# Minibinder variants against 3-oxoacyl-[acyl-carrier protein] reductase

The target is 3-oxoacyl-[acyl-carrier protein] reductase from Kibdelosporangium.

Target sequence: MTTLGTMRDKVVVVTGGSRGIGRAVVLAAAAAGAQVAFCARKLGPATDEVITQVESLAGKDRGLAVAADVASESDVEDLFDAVVDRFDRVDVVVNNAGINRDALLVHTTTEAFDDVIATNLTGAFLICRRAVREFLVQGSGGRIVSISSLSQHGATSQAAYAASKGGLLGLTRTIAKEYGHKSIIANLVTVGYVETDLTQHFDEGLRRLLLEATPLRRNAKPEEIAAAVLFLASTRAGYINGEAVSATGGLAEVAM

Starting binder: GFYVKAYADKDKDGNPIINIKFNKNDKESVDQALSIAGFLRQIFYVKRLTVEIDGKFETFILHL

In silico complex, binder last:
């Protein structure tokens, strides 16, 4: 059977794959025929459930969950060693792991800022560096897709988060420029505003009003973001390199 | 203690408004209310902002 954008016989690594967009990417990659590895800070019932679903979609032994803190260089090395030991290669890496610590700039502690940078930016760098090293050894290219946010352009109360996501753009473009001649392709998917500490204080009426501000009048399903990620990871996207692709339901055109 | 709520409403003439009610004597509540106001001003055109005070509570009223 021929399907467009298939991940057949590809090995896909997703950081932060136990919930949300990361989980949706893991499941979508498995459904497309990939062998899939993902990490989370802790293994447990949530990661076990994801593995069960991957095996239901793609078959026995096609999923691997690894406990890893992406901000730890040794954990990143261990993650890739486990993936290569299990699946013999890496073809696609998706940077999804992230945290935020929302506060007005003047109230953002150095510790909070450093925590966000360590996970969202240093962690992505460590993953990218290790992935590119593996791709170069393999000699057959590779794909990196990073999940970013409209906050990458700046957002109230998100100094650390916005800095970390803005930095992903620079990192992505650097990889594209340095390694494009080796068929190593790096892109971003920019998603709309996500549920934050701020929106937890909103009533249902205000939440509906925010949805009305989005041209599509709804939030994305995680599966829709995962579809964009897999397209950018596929050979169908072979001329898209160093780009930030918006998946915001049109909010990027209004919020700017 | 901490108190912040944001909710859509209408003024007496039926015009849309957004209220941000918070405990003005609690530092974290003030920070969150200011953050919410800034966030909403990035998304909605706010014609003017008015303020109501009732005891320990303050309400930012964003007129759309």
């Amino acid at each position: 059977m021929t399907t467009l954008g298939t991940m057949r016989d590809k090995v896909v690594v997703v950081t932060g794959g136990s919930r949300g967009i990361g989980r949706a990417v893991v499941l979508a990659a498995a459904a497309a025929g990939a062998q899939v590895a993902f990490c989370a800070r802790k293994l447990g019932p949530a990661t076990d459930e994801v593995i069960t679903q991957v095996e239901s979609l793609a078959g026995k032994d096609r999923g691997l969950a690894v406990a890893a803190d992406v901000a730890s260089e040794s954990d990143v090395e261990d993650l890739f060693d486990a993936v290569v030991d299990r699946f013999d290669r890496v073809d696609v890496v998706v940077n999804n792991a992230g945290i935020n610590r929302d506060a007005l700039l003047v109230h953002t502690t150095t510790e909070a800022f450093d925590d966000v940078i360590a996970t969202n930016l240093t962690g992505a760098f460590l993953i990218c560096r290790r992935a590119v090293r593996e791709f170069l050894v393999q000699g057959s290219g590779g794909r990196i897709v990073s999940i970013s946010s409209l906050s990458q352009h700046g957002a109230t109360s998100q100094a650390a988060y916005a800095a970390s996501k803005g930095g992903l753009l620079g990192l992505t473009r650097t990889i594209a420029k340095e390694y494009g001649h080796k068929s190593i392709i790096a892109n971003l998917v920019t998603v709309g505003y996500v549920e934050t500490d701020l929106t937890q204080h909103f009533d249902e009426g205000l939440r509906r009003l925010l949805l009305e501000a989005t041209p599509l009048r709804r939030n994305a399903k995680p599966e829709e973001i995962a579809a964009a990620v897999l397209f950018l990871a596929s050979t169908r996207a072979g001329y898209i390199n160093g780009e930030a692709v918006s998946a915001t339901g049109g909010l990027a055109e209004v919020a700017m | 203690g901490f108190y912040v709520k944001a909710y859509a409403d209408k003024d007496k003439d039926g015009n849309p408004i957004i209220n941000i009610k918070f405990n003005k004597n609690d530092k974290e509540s003030v920070d969150q209310a200011l953050s919410i106001a800034g966030f909403l001003r990035q998304i909605f055109y706010v014609k003017r902002l008015t303020v109501e005070i009732d005891g320990k509570f303050e309400t930012f009223i964003l007129h759309l």

All structures and outcomes here are computed predictions, not measurements.

## 1. K5N+A8D

The parent, meaning the best design so far, is initially the starting binder. On its first strand, K5 grazes target H201, and A8 touches target G205 and L206. Is this variant predicted to bind better, worse or the same?

Result: Far worse, so the parent stays. No reliable pose emerges, possibly because aspartate puts a charge against hydrophobic L206.

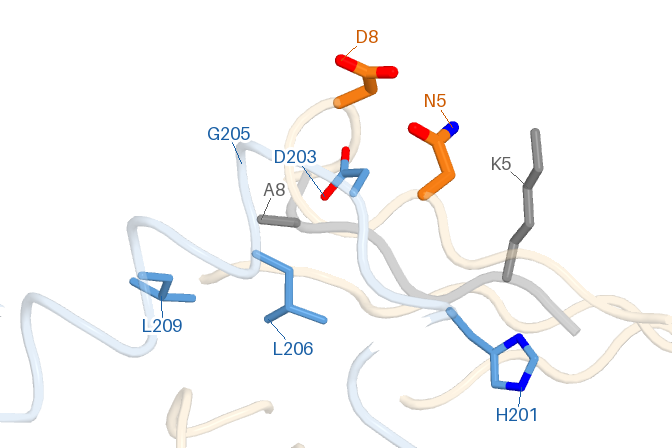
K5N+A8D overlaid on the parent's pose near target H201, G205 and L206, with old side chains gray, new ones orange and target residues blue. Each close-up shows one of several predicted models, with close polar atoms joined by dashes; the text counts only contacts that most of the models share.

## 2. Q32M+V51T

Binder helix residue Q32 brushes target D197, L198 and H201, while third-strand V51 has no steady contact. Do these swaps strengthen predicted binding?

Result: No, it stays about the same, and neither is kept. M32 settles against L198 and H201 without evident benefit.

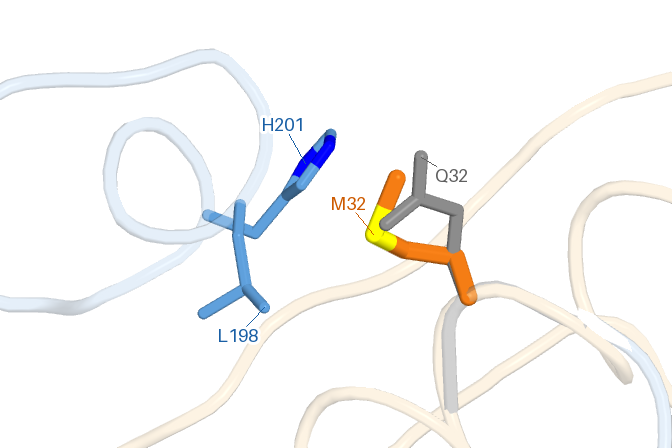
Q32M beside target L198 and H201.

## 3. A37L+R41S

Neither binder helix position touches the target steadily. Is this variant predicted to be a poorer binder?

Result: No, a better one, and it becomes the parent. L37 meets target T156 and S157, and S41 hydrogen-bonds to the T156 backbone. Small, polar serine may suit this loop better than arginine, though neither swap is isolated.

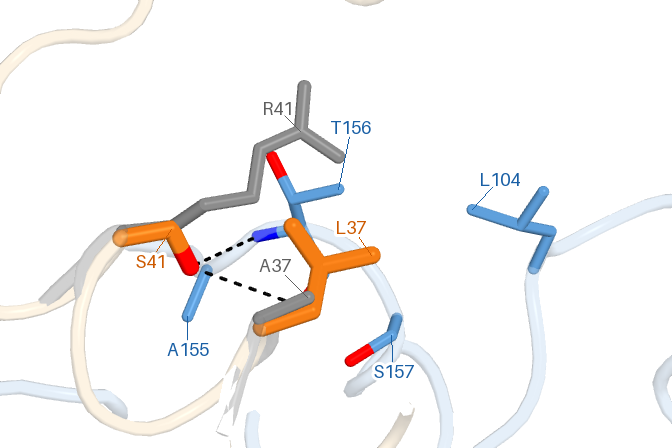
A37L+R41S beside target T156 and S157.

## 4. I36V+Q42N

In the binder's helix, I36 touches target L198, H201 and F202, and Q42 hydrogen-bonds to target S149 and S151. Is predicted binding better, worse or the same?

Result: Worse. V36 loses H201, and N42 bonds to S151 but not S149. Both shorter side chains may lack reach.

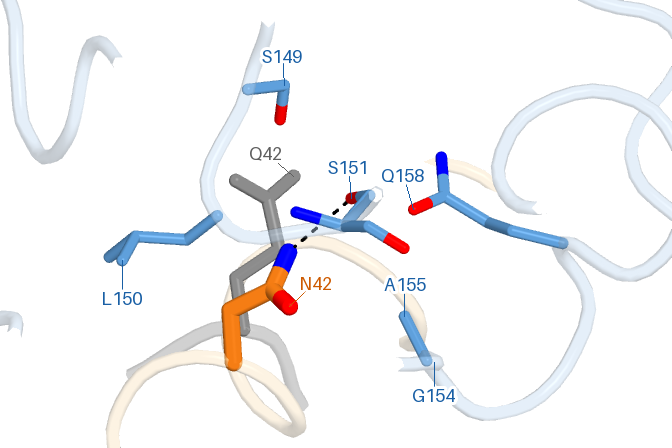
Q42N beside target S149, L150 and S151.

## 5. Y7T+Q32M

The binder's first-strand Y7 touches target D203, and Q32 now rests against target L198 and H201. Do these swaps strengthen modelled binding?

Result: Yes, and both carry forward. The new residues keep the same partners, so contacts leave the gain unexplained. The tie in step 2 points tentatively to Y7T.

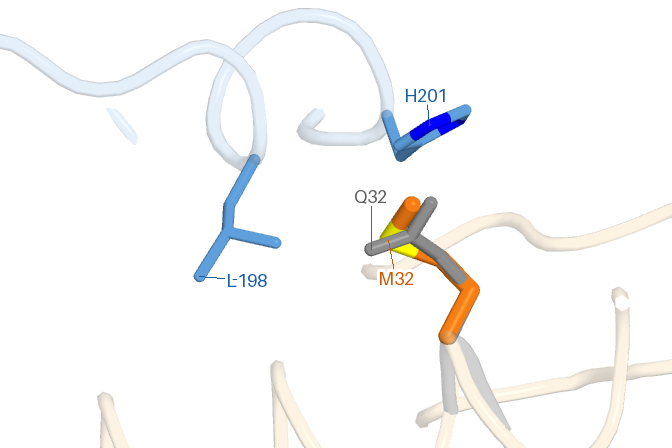
Q32M near target L198 and H201.

## 6. S41D+Q42Y

On the binder's helix, S41 touches target A155 and T156, and Q42 bonds to target S149 and S151. Is a poorer binder expected?

Result: Yes, far poorer. D41 bonds to T156, while Y42 trades its hydrogen bonds for contact with target L150 and A255. Those lost bonds or the added charge may be responsible.

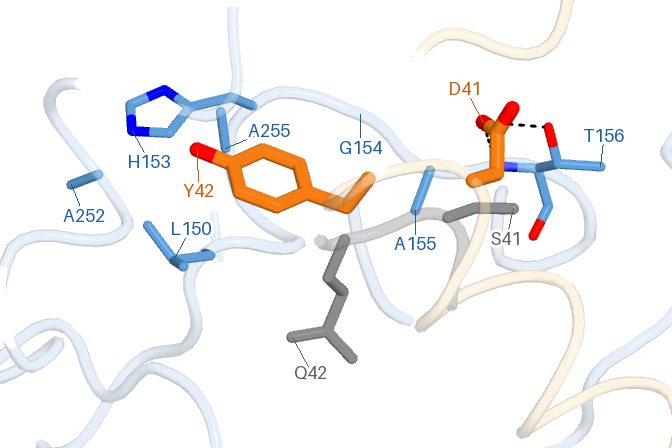
S41D+Q42Y near target L150, T156 and A255.

## 7. T7Y+L37T

Binder T7 touches target D203, and binder L37 lies against target T156 and S157. Is computed binding better, worse or unchanged?

Result: Far worse. T37 retains only T156. Y7 still touches D203, but neighbouring A8 loses its backbone hydrogen bond there, suggesting a less well-seated strand.

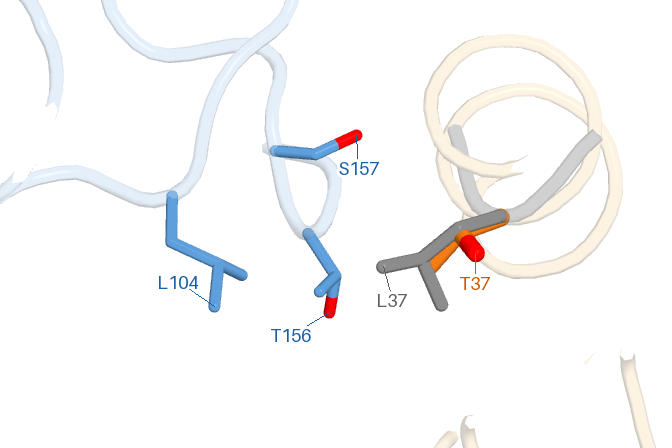
L37T beside target T156 and S157.

## 8. L34H+L37Q

Binder helix residue L34 touches target D102 and A103, and its backbone bonds to target S157. Binder L37 meets target T156 and S157. Do these swaps strengthen predicted binding?

Result: No, it is about the same, and the parent stays. H34 bonds to S157 and Q37 to T156 and S157, perhaps offsetting binder G38's lost backbone bond to S157.

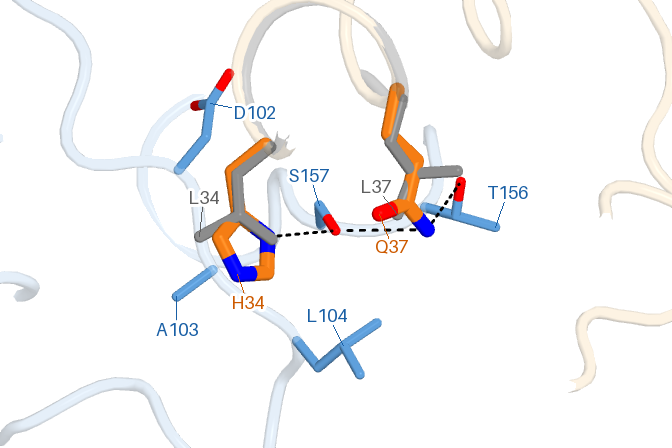
L34H+L37Q near target D102, T156 and S157.

## 9. I36Y+L40S

From the binder's helix, I36 contacts target L198, H201 and F202, while L40 contacts target F202, L206 and L210. Is the variant a poorer binder in the prediction?

Result: Yes, far poorer, with no dependable pose. Tyrosine may crowd this hydrophobic patch, while serine probably leaves it underfilled.

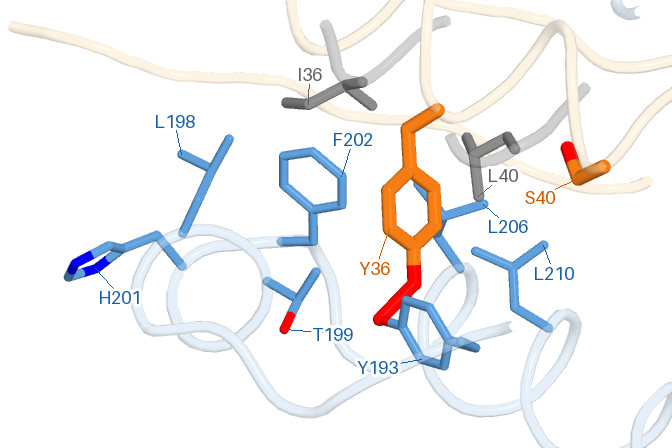
I36Y+L40S near target L198, F202 and L206.

## 10. A8D+I43M

Binder A8 sits against target G205 and L206, and binder helix residue I43 against target Y193, L210 and L251. Is predicted binding better, worse or the same?

Result: Far worse. As in step 1, no reliable pose emerges. That casts suspicion on the shared aspartate, although I43M may contribute.

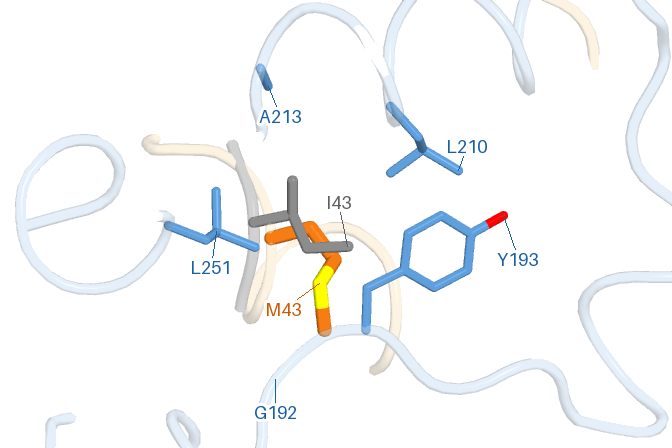
I43M near target Y193, L210 and L251.

## 11. A8I+I18V

Binder A8 touches target G205 and L206, and second-strand I18 touches target L206 and L209. Do these swaps strengthen modelled binding?

Result: No, it weakens. I8 keeps alanine's contacts, but V18 loses L209, and binder L37 and G38 lose target S157. Extra bulk at position 8 may shift the binder.

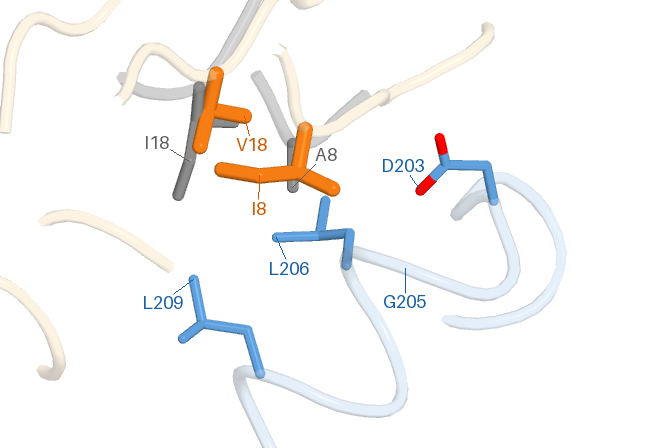
A8I+I18V beside target G205, L206 and L209.

## 12. L34K+L49I

Binder L34 contacts target D102, A103 and S157, while third-strand L49 skims target L104 and T156. Is a poorer binder predicted?

Result: Yes, far poorer. K34 hardly reaches D102 despite their opposite charges. I49 meets T156 as binder L37 loses it, so either swap could be disturbing the fit against these loops.

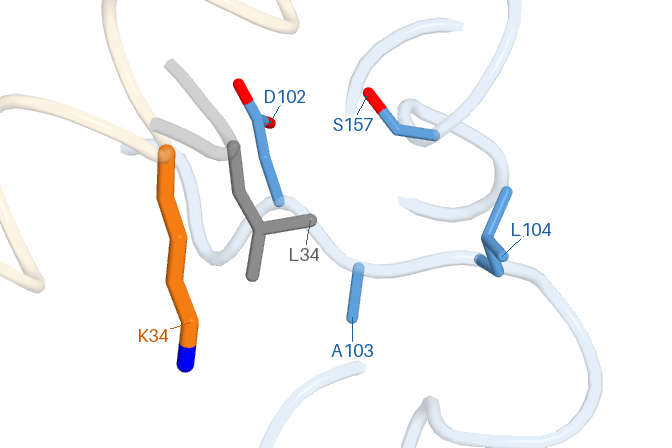
L34K near target D102, A103 and S157.

## 13. D26S+L37A

Binder loop residue D26 has no steady contact, while binder L37 touches target T156 and S157. Is expected binding better, worse or the same?

Result: About the same, and neither swap is kept. A37 only grazes T156. Leucine therefore seems dispensable, hinting that R41S matters more in step 3.

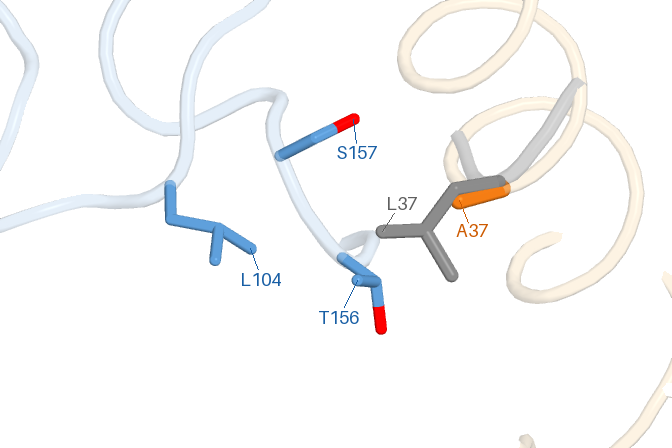
L37A beside target T156 and S157.

## 14. L37F+L40F

Binder L37 meets target T156 and S157, and binder L40 meets target F202, L206 and L210. Do these swaps strengthen predicted binding?

Result: No, it becomes far weaker. F37 loses S157, F40 loses L210, and binder I36 loses target H201. The rings may be too bulky for the helix to sit closely.

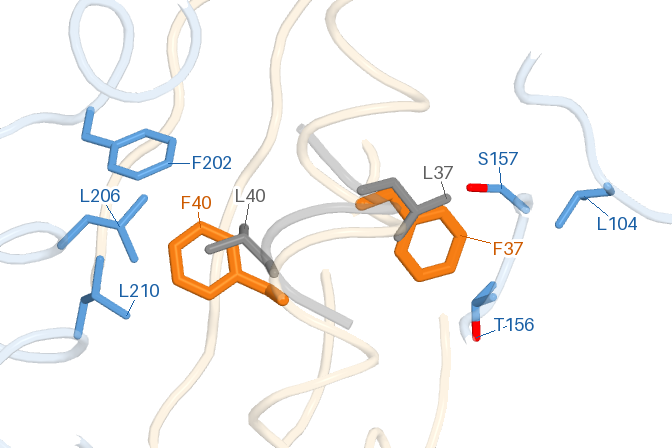
L37F+L40F near target T156, F202 and L206.

## 15. V4S+I43L

The binder's first-strand V4 brushes target H201, and its I43 contacts target Y193, L210 and L251. Is the variant computed to bind more poorly?

Result: Yes, much more poorly. S4 gains a backbone bond to H201, but L43 loses Y193. Isoleucine's branching may fit best here, though V4S could share the blame.

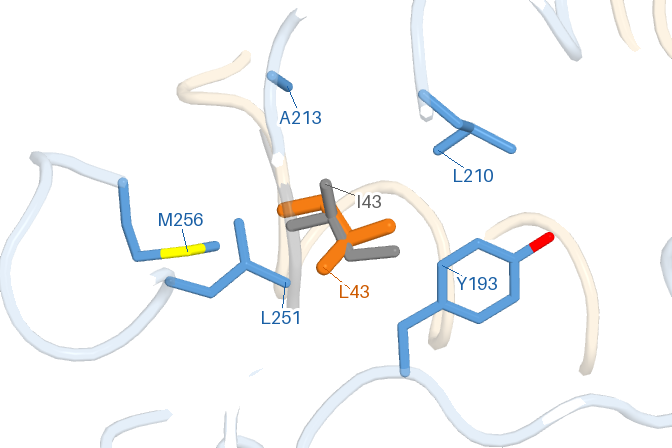
I43L beside target Y193, L210 and L251.

## 16. I18V+F39V

Binder I18 touches target L206 and L209, and binder helix residue F39 spans target Y193, T196, L198, F202 and L210. Is predicted binding better, worse or the same?

Result: Worse. V18 keeps only L206, and V39 only Y193 and L198. The smaller side chains probably cover too little hydrophobic surface.

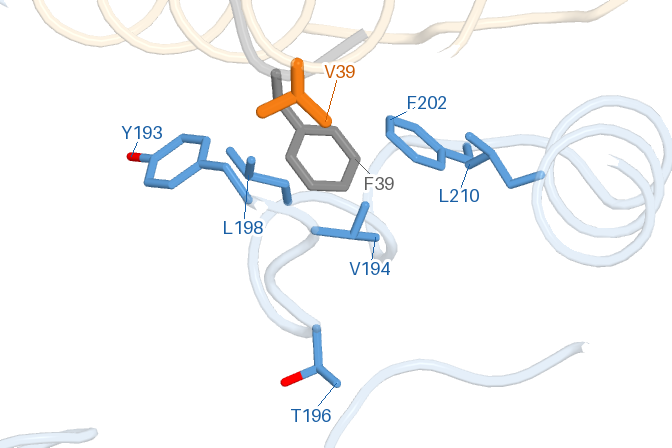
F39V near target Y193, L198, F202 and L210.

## 17. P16Q+L34A

The binder's second-strand P16 has no steady contact, while its L34 contacts target D102, A103 and S157. Do these swaps strengthen modelled binding?

Result: Yes, and both are kept. Q16 reaches target L209, while A34 retains D102 and the backbone bond to S157. The added contact or proline's removal from a strand may help, but neither swap is tested alone.

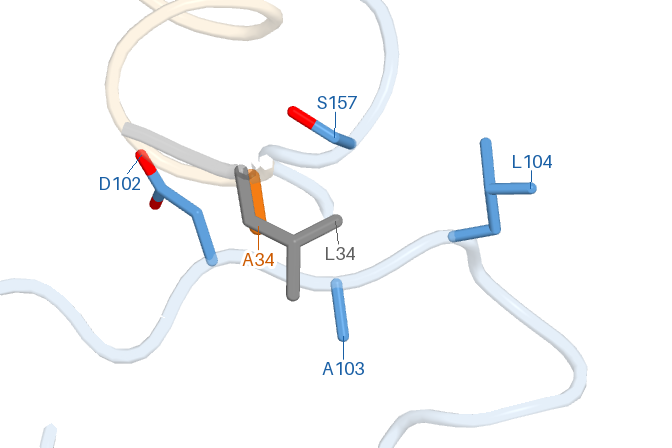
L34A beside target D102, A103 and S157.

## What this target wants

The best design carries Y7T+P16Q+Q32M+L34A+A37L+R41S and is predicted to bind far better than the start.

Final binder: GFYVKATADKDKDGNQIINIKFNKNDKESVDMAASILGFLSQIFYVKRLTVEIDGKFETFILHL

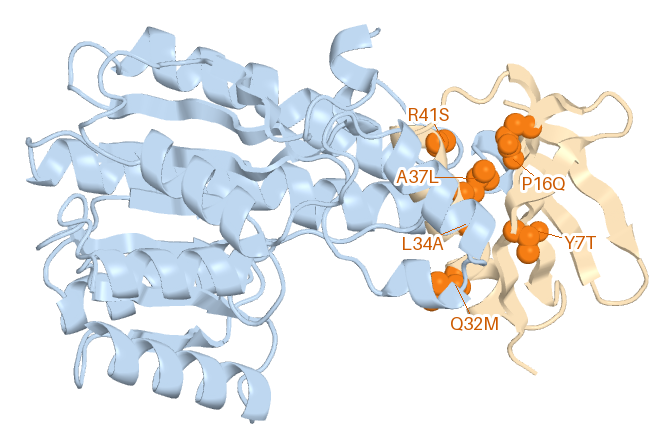
The final complex, with the target pale blue, the binder pale orange and side chains changed from the start as orange spheres.

The predictions favor a closely fitted hydrophobic helix face. Binder I36, F39, L40 and I43 cover the target patch around Y193, F202, L206 and L210, supported by binder I18 and F44. Variants that shrink, enlarge or rebranch those helix residues fare worse, although swaps always come in pairs.

Along target H201 to L206, they favor a strand with backbone hydrogen bonds from binder A6 and A8. Threonine is preferred over tyrosine at binder position 7, and small alanine over aspartate or isoleucine at 8.

Near target S149 to S157, they favor neutral hydrogen-bonding groups from binder S41, Q42 and the G38 backbone. Binder positions 34 and 37 accept alanine and some polar residues. Lysine at 34, threonine or phenylalanine at 37, and S41D+Q42Y appear only in variants predicted to bind far worse, and are best avoided.